# Nanobody design against a Neisseria periplasmic protein

An arginine stands out at this site on a periplasmic protein from Neisseria sp. 3986. It is the only charged residue on a helical face otherwise made of aliphatic and amide side chains, with a short strand nearby.

Target sequence, possibly one domain of the protein: MKKTFTALLISAAAASPLAMAKDVNIAENTSGLPAAQVENIARAAMALGAKEPLVIQKSADGVRISGSDSAVCQVKLSQDANPKILNVSCKK

Starting nanobody: QVQLAETGGGLVQPGGARTLSCAASESDFRSIIMGWYRQAPGKPRELVAEIARNGNTNYGDSLKGRFTISRDNAANTVNLQMNNLAPEDTALYYCNALLFKRGDIRDYWGQGTQVTVSS

Co-folded model of the target and the binder:
Amino acid sequence: MKKTFTALLISAAAASPLAMAKDVNIAENTSGLPAAQVENIARAAMALGAKEPLVIQKSADGVRISGSDSAVCQVKLSQDANPKILNVSCKK
Amino acid sequence: QVQLAETGGGLVQPGGARTLSCAASESDFRSIIMGWYRQAPGKPRELVAEIARNGNTNYGDSLKGRFTISRDNAANTVNLQMNNLAPEDTALYYCNALLFKRGDIRDYWGQGTQVTVSS
């Protein structure tokens, strides 16, 4: 049901990574999450204070994002076949 | 379904000022980032300003000093104060939000509000 959104994105093929305000530097990503979701999680972590490069790792109940400045964000995921984000929290 | 409502666009004279406002239409969400992008004819969309829920701000490189972003967390709104406007600021201004909603973090865009600086 969401293929129409994908088609609109294809029509804007001139939208390169340079058209965005900034790219997120992710040194490692072992989360297994879709790339768009990883990008949004990384943007959230950086906006909340994590510094590049980021390390994104699978954890027992979700995903952990670590910044170079010891900032850590935890993304808690549901345990079903299509995991949903239950919470995002960050500590310095 | 989240809708972002932009207000404050319109026609303004060079050297003038204008405030853009953006409000999210739903109460059952938590915004992480709210902000503004703009797109002038023939140019790529560019960041104007963004503000995180903890108050951190980020501005486009060429726009600092003239534009100020602020956030009202209770009203879940973001305002862009634009001063000393020039014809180069003529663009469609889009509200953008990164929101935590329904078990996901998603990127939302308004339909845009036109700001036209007449020469």
């Amino acid at each position: 049901m969401k293929k129409t959104f994908t088609a609109l994105l294809i029509s804007a093929a001139a939208a390169s990574p340079l058209a965005m305000a900034k790219d997120v530097n992710i040194a490692e990503n072992t989360s297994g999450l879709p790339a768009a979701q990883v990008e949004n999680i990384a943007r959230a972590a950086m906006a909340l204070g994590a510094k590049e490069p980021l390390v994104i790792q699978k954890s027992a109940d979700g995903v952990r994002i670590s910044g170079s400045d010891s900032a850590v964000c935890q993304v808690k995921l549901s345990q079903d076949a299509n995991p949903k984000i239950l919470n995002v929290s960050c500590k310095k | 379904q989240v809708q972002l409502a932009e207000t404050g666009g319109g026609l303004v004279q060079p050297g003038g000022a204008r405030t853009l406002s953006c409000a999210a239409s739903e109460s059952d969400f938590r915004s992480i980032i709210m902000g503004w992008y703009r797109q002038a004819p023939g140019k790529p969309r560019e960041l104007v300003a963004e503000i995180a829920r903890n108050g951190n701000t980020n501005y486009g490189d060429s726009l600092k000093g003239r534009f100020t972003i602020s956030r009202d967390n209770a009203a879940n709104t973001v305002n862009l104060q634009m001063n000393n406007l020039a014809p180069e600021d003529t663009a469609l201004y889009y509200c953008n939000a990164l929101l935590f909603k329904r078990g996901d973090i998603r990127d939302y865009w308004g339909q845009g509000t036109q700001v036209t600086v007449s020469s």

Numbering runs sequentially along each chain, without an antibody scheme. All structures and outcomes here are computed, and none has been measured.

At the start, the binder's CDR1 and CDR2 loops cover the target helix from R43 to L48. CDR3 spans helix and strand, with binder G103 hydrogen-bonding backbone to backbone with target I85. Every replacement is in the binder, and each variant is compared with the running best, initially the starting nanobody.

Variant 1. L98N/I105D/R106K alters CDR3. L98 rests on target N40, R43 and A44; I105 lies against target N40, I85 and V88, its backbone bonding to N40; R106 grazes N40. The change is expected to hurt and yields no reliable pose. Putting polar groups where aliphatic side chains were packed is the likely cost.

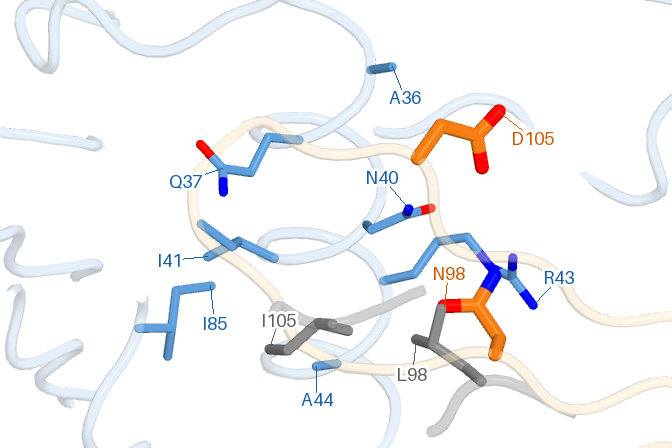
I105D and L98N overlaid on the earlier pose, with old side chains gray, new ones orange and target residues, including N40, R43, A44 and I85, blue. These views use one predicted model apiece and draw its polar contacts as dashes; the text counts only contacts that most of the models share.

Variant 2. D104L replaces a CDR3 aspartate that hydrogen-bonds to target Q37. It is predicted to boost binding greatly and becomes the running best. Leucine packs against Q37 and the pose shifts: binder I105 gains a backbone bond to Q37 and contact with target I41, while binder F100 trades target L86 for V88. Shedding a charge that is costly to bury may let the loop settle closer.

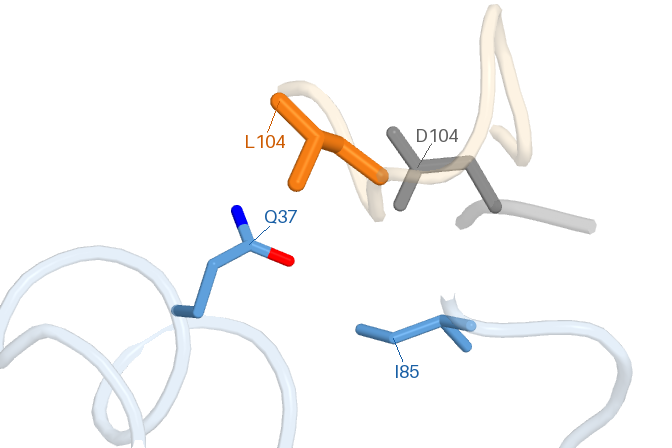
D104L beside target Q37 and I85.

Variant 3. N56K changes a CDR2 asparagine bonded to the backbone of target A47. It comes out far behind in the prediction. Lysine only brushes A47, although binder R45 picks up target L18. The lost hydrogen bond, with no nearby packing to replace it, may be responsible in this setting.

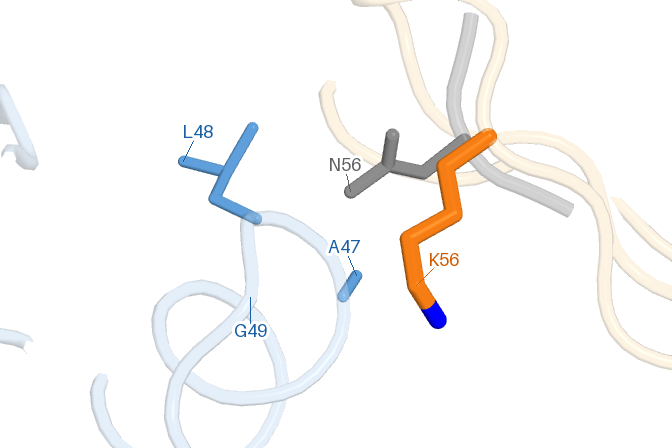
N56K beside target A47, L48 and G49.

Variant 4. R53L removes a CDR2 arginine that, in the running best, hydrogen-bonds to the backbone of target V88. The replacement is predicted to be deleterious. Leucine scarcely reaches target L48, and the loss of the bond to the strand appears to go uncompensated.

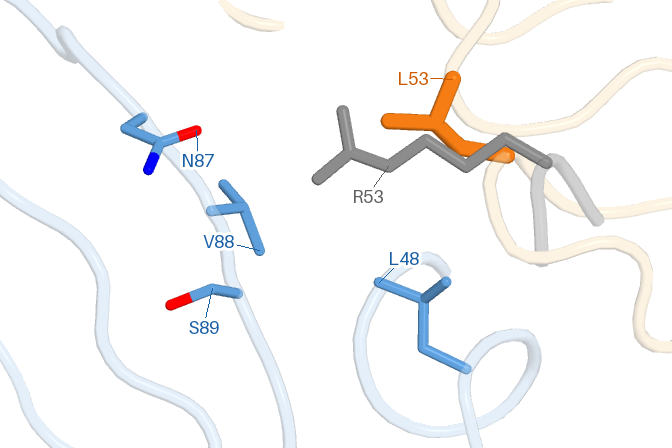
R53L near target L48 and V88.

Variant 5. R53S/N54V/L104I alters R53, bonded to target V88; N54, which touches target L48 and hydrogen-bonds to its backbone; and L104, resting on target Q37. The set is expected to hurt badly. No dependable pose emerges. Losing the CDR2 backbone bonds is a plausible cause, but the replacements cannot be judged separately.

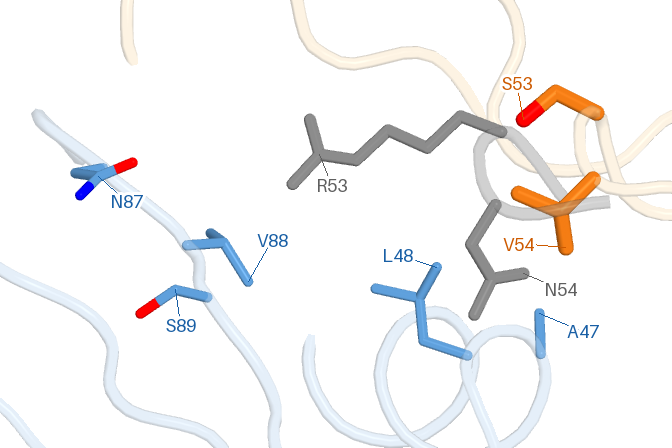
N54V and R53S near target A47, L48 and V88.

Variant 6. N58Y enlarges a CDR2 residue that just skims target M46 and A47. It is predicted to diminish binding sharply. The binder's placement becomes uncertain; the ring may not fit at this edge, though the faint original contacts do not explain so large an effect.

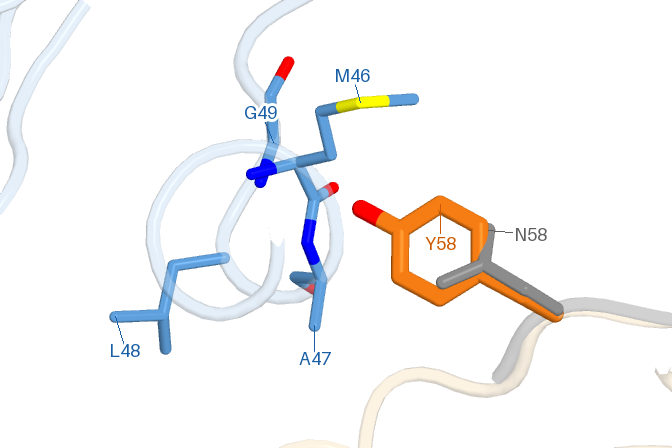
N58Y overlaid on the earlier pose, near target M46 and A47.

Variant 7. I32V/A52M/L104H changes residues seated on target A44, A47 and Q37, respectively. In the prediction it falls far behind, with no trustworthy pose. Methionine may crowd the helix where alanine fitted closely, but the smaller valine or more polar histidine could also contribute.

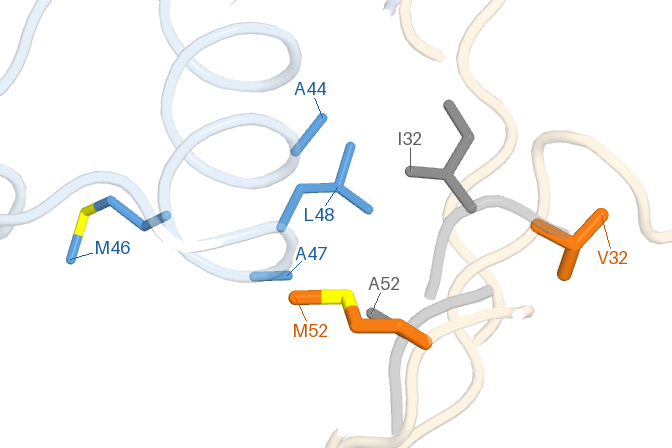
A52M and I32V overlaid on the earlier pose, near target A44, A47 and L48.

Variant 8. N56K/F100L/R102G replaces N56, bonded to target A47; F100, lying across target I85, N87 and V88; and R102, which has no lasting contact. The combination is expected to help and is carried forward. K56 now packs against target G49, L100 keeps only I85, and G102 stays free. Since N56K alone fares poorly, the CDR3 replacements probably offset it or let the lysine sit differently.

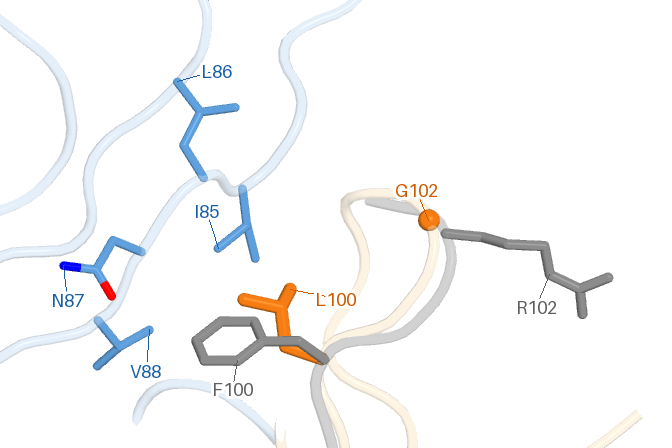
F100L and R102G near target I85, N87 and V88.

Variant 9. S31A/T57K changes CDR1 and CDR2 residues that make no persistent contact with the target. The pair comes out ahead in the prediction and joins the running best. Neither new side chain engages the target, so contacts do not explain the gain.

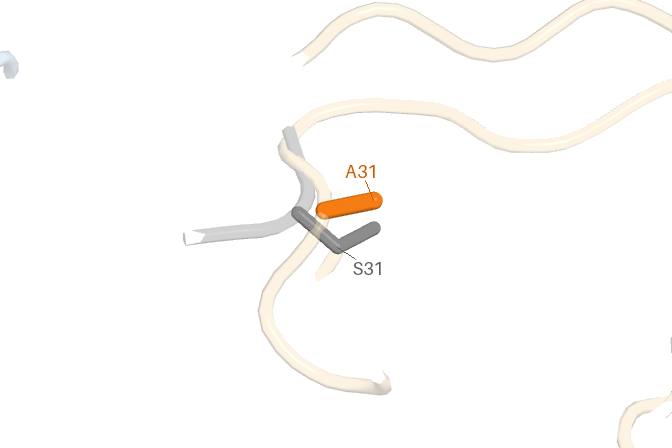
S31A, with no target residue close enough to draw.

Variant 10. R53V again removes the arginine bonded to target V88. It is predicted to be neutral, and the running best stands. Valine merely grazes target L48 and some framework contacts with target A19 to A21 disappear, but binder R30 gains a hydrogen bond to target N87. That alternative link to the strand, not seen with R53L, may compensate.

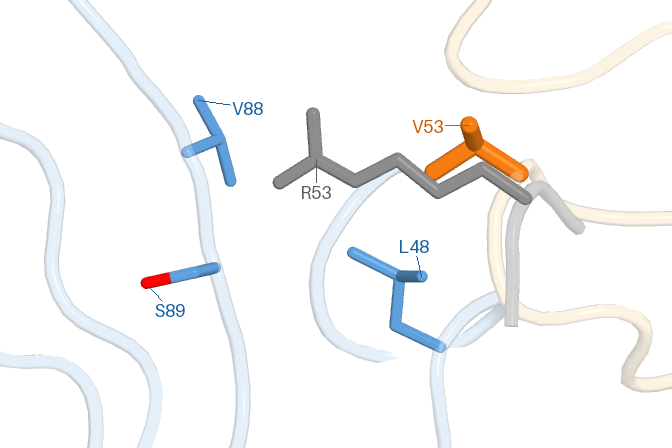
R53V near target L48 and V88.

Variant 11. R53I/K56R/K57A alters R53, bonded to target V88; K56, against target G49; and K57, which lacks a steady partner. Predicted binding is about unchanged, so the set is not kept. I53 brushes target L48, R56 covers L48 and G49, and A57 remains free. Some framework contacts go, while binder R30 again bonds to target N87, consistent with the same compensation.

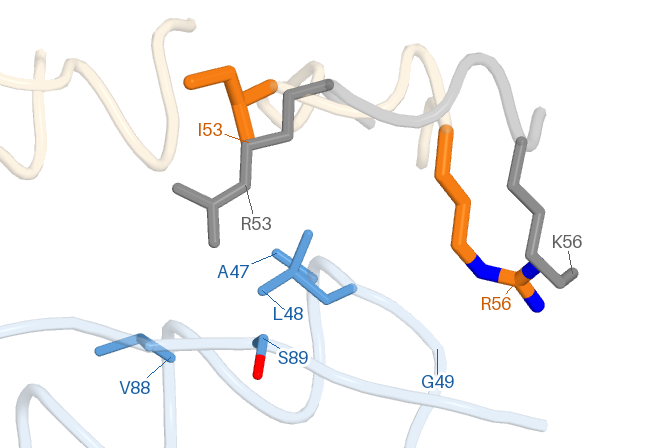
K56R and R53I near target L48, G49 and V88.

Variant 12. L99I/I105L/D107Y changes L99, which has no stable contact; I105, nestled against target N40, I41, I85 and V88; and D107, salt-bridged to target R43. The set is predicted to be beneficial and becomes the running best. I99 stays free, and L105 loses V88 but retains the other packing and the backbone bonds to target Q37 and N40. Y107 lies against N40 and R43, and binder W109 reaches target P17, while binder I33, P44 and R45 lose contacts. An aromatic ring along the arginine may substitute for an exposed salt bridge, though its contribution is not isolated.

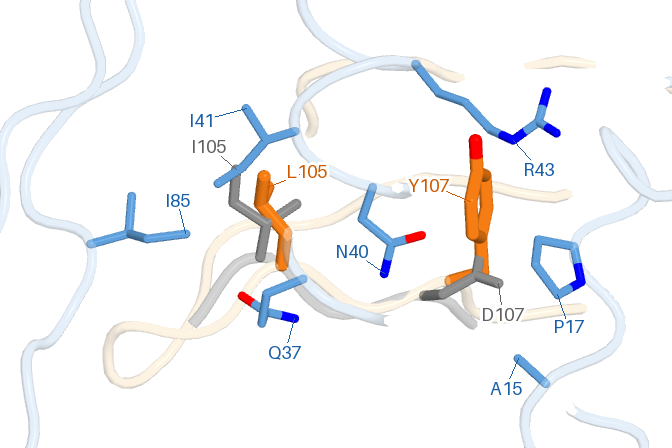
I105L and D107Y near target N40, I41, R43 and I85.

Variant 13. R30I replaces a CDR1 arginine in only glancing contact with target N87. It is expected to make no real difference and is not retained. Isoleucine finds no steady partner, suggesting that this position matters little while binder R53 is present.

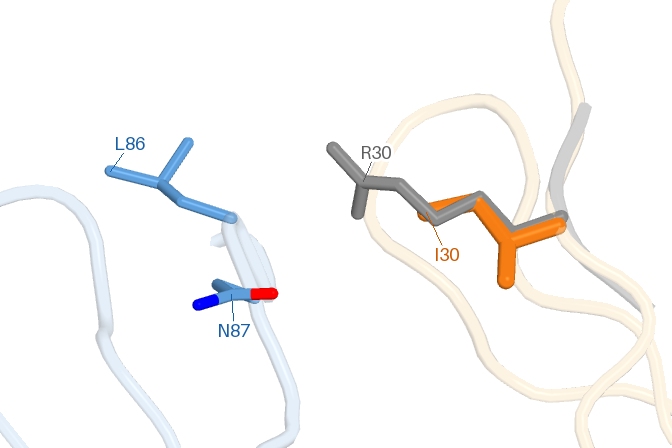
R30I near target L86 and N87.

Variant 14. N54Q/N58M/G102N lengthens the amide bonded to target L48 and replaces residues that skim target A47 and K84. It comes out far behind in the prediction. The pose shifts, Q54 and M58 hold no contact, and N102 still only skims K84. Binder I32 loses target L48, and binder W109 loses target P17. Glutamine may be too long to reproduce asparagine's bond, though the other replacements could share the blame.

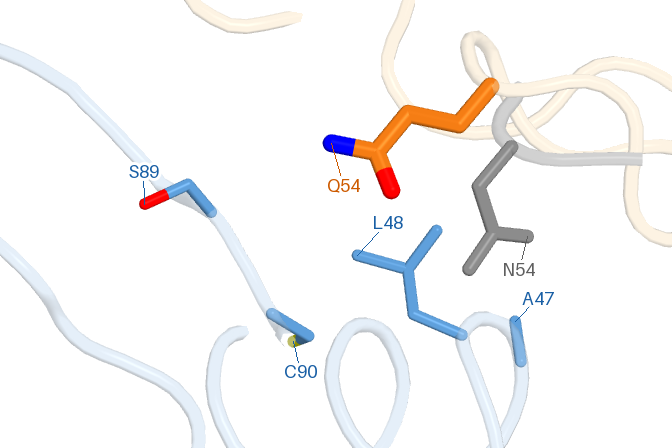
N54Q near target A47 and L48.

Variant 15. N54L/N58M/L100F changes N54, bonded to target L48; N58, at the edge of target A47; and L100, on target I85. It is predicted to be strongly deleterious, and no reliable pose results. Earlier designs accommodate F100, so suspicion falls more on the CDR2 replacements.

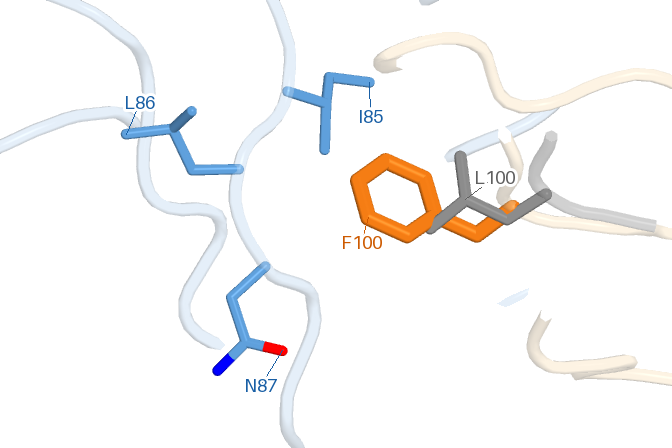
L100F near target I85, L86 and N87.

Variant 16. N54F changes only the asparagine that touches target L48 and bonds to its backbone. This is predicted to diminish binding. Phenylalanine makes no lasting contact, binder A52 leaves target A47 and L48, and binder W109 leaves target P17. The small amide seems to hold CDR2 against the end of the helix.

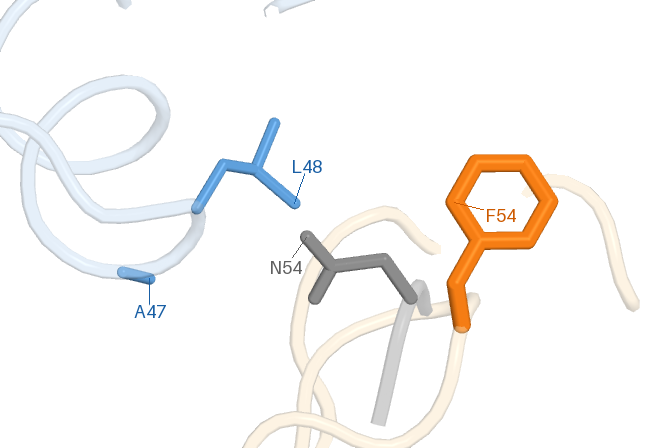
N54F beside target A47 and L48.

Variant 17. N54V/K56F/L98H replaces N54, bonded to target L48; K56, on target G49; and L98, on target N40 and A44. It is expected to hurt severely, and the binder cannot be placed with confidence. The result fits the other losses at position 54, although rings at 56 and 98 may add to the cost.

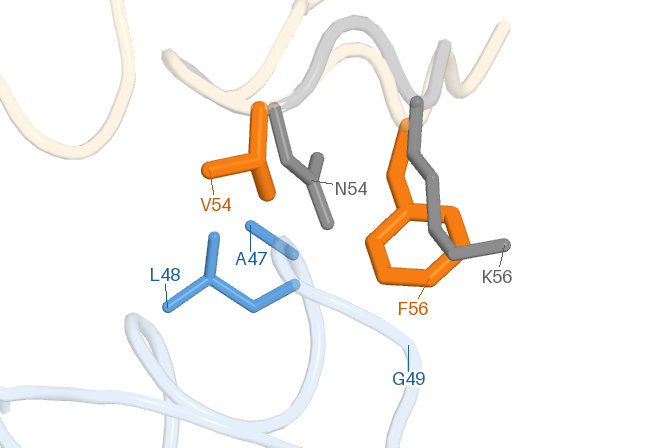
K56F and N54V overlaid on the earlier pose, near target A47, L48 and G49.

The best design overall is variant 12, carrying S31A/N56K/T57K/L99I/F100L/R102G/D104L/I105L/D107Y. It comes out far ahead of the start in the prediction, with a confidently modelled interface.

Final sequence: QVQLAETGGGLVQPGGARTLSCAASESDFRAIIMGWYRQAPGKPRELVAEIARNGKKNYGDSLKGRFTISRDNAANTVNLQMNNLAPEDTALYYCNALILKGGLLRYYWGQGTQVTVSS

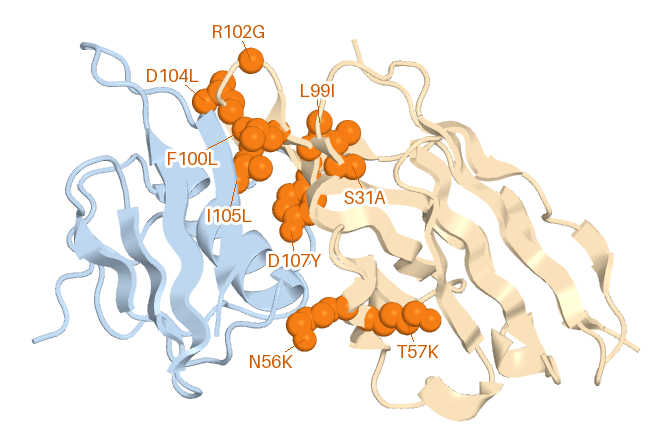
The final complex, with the target pale blue, the binder pale orange and side chains that differ from the start as orange spheres.

The predictions favor a binder that lays aliphatic CDR3 side chains over target Q37, N40, I41, A44 and I85. Leucines at binder positions 98, 100, 104 and 105 do this, supported by backbone hydrogen bonds from 103 and 105. Leucine in place of aspartate at 104 is the only gain traced to a single replacement. Target R43 does not appear to need an acidic partner, since tyrosine at binder 107 serves in the best design.

At the end of the helix, the predictions favor asparagine at binder 54, bonded to the backbone of target L48, with small A52 alongside. Binder R53 links to the target strand and looks dispensable only where binder R30 takes over, while lysine at 56 depends on its accompanying replacements. They argue against replacing binder N54 or putting a bulky residue at 58 and, less firmly because these come only in combinations, against bulk at 52 or polar side chains at 98 and 105.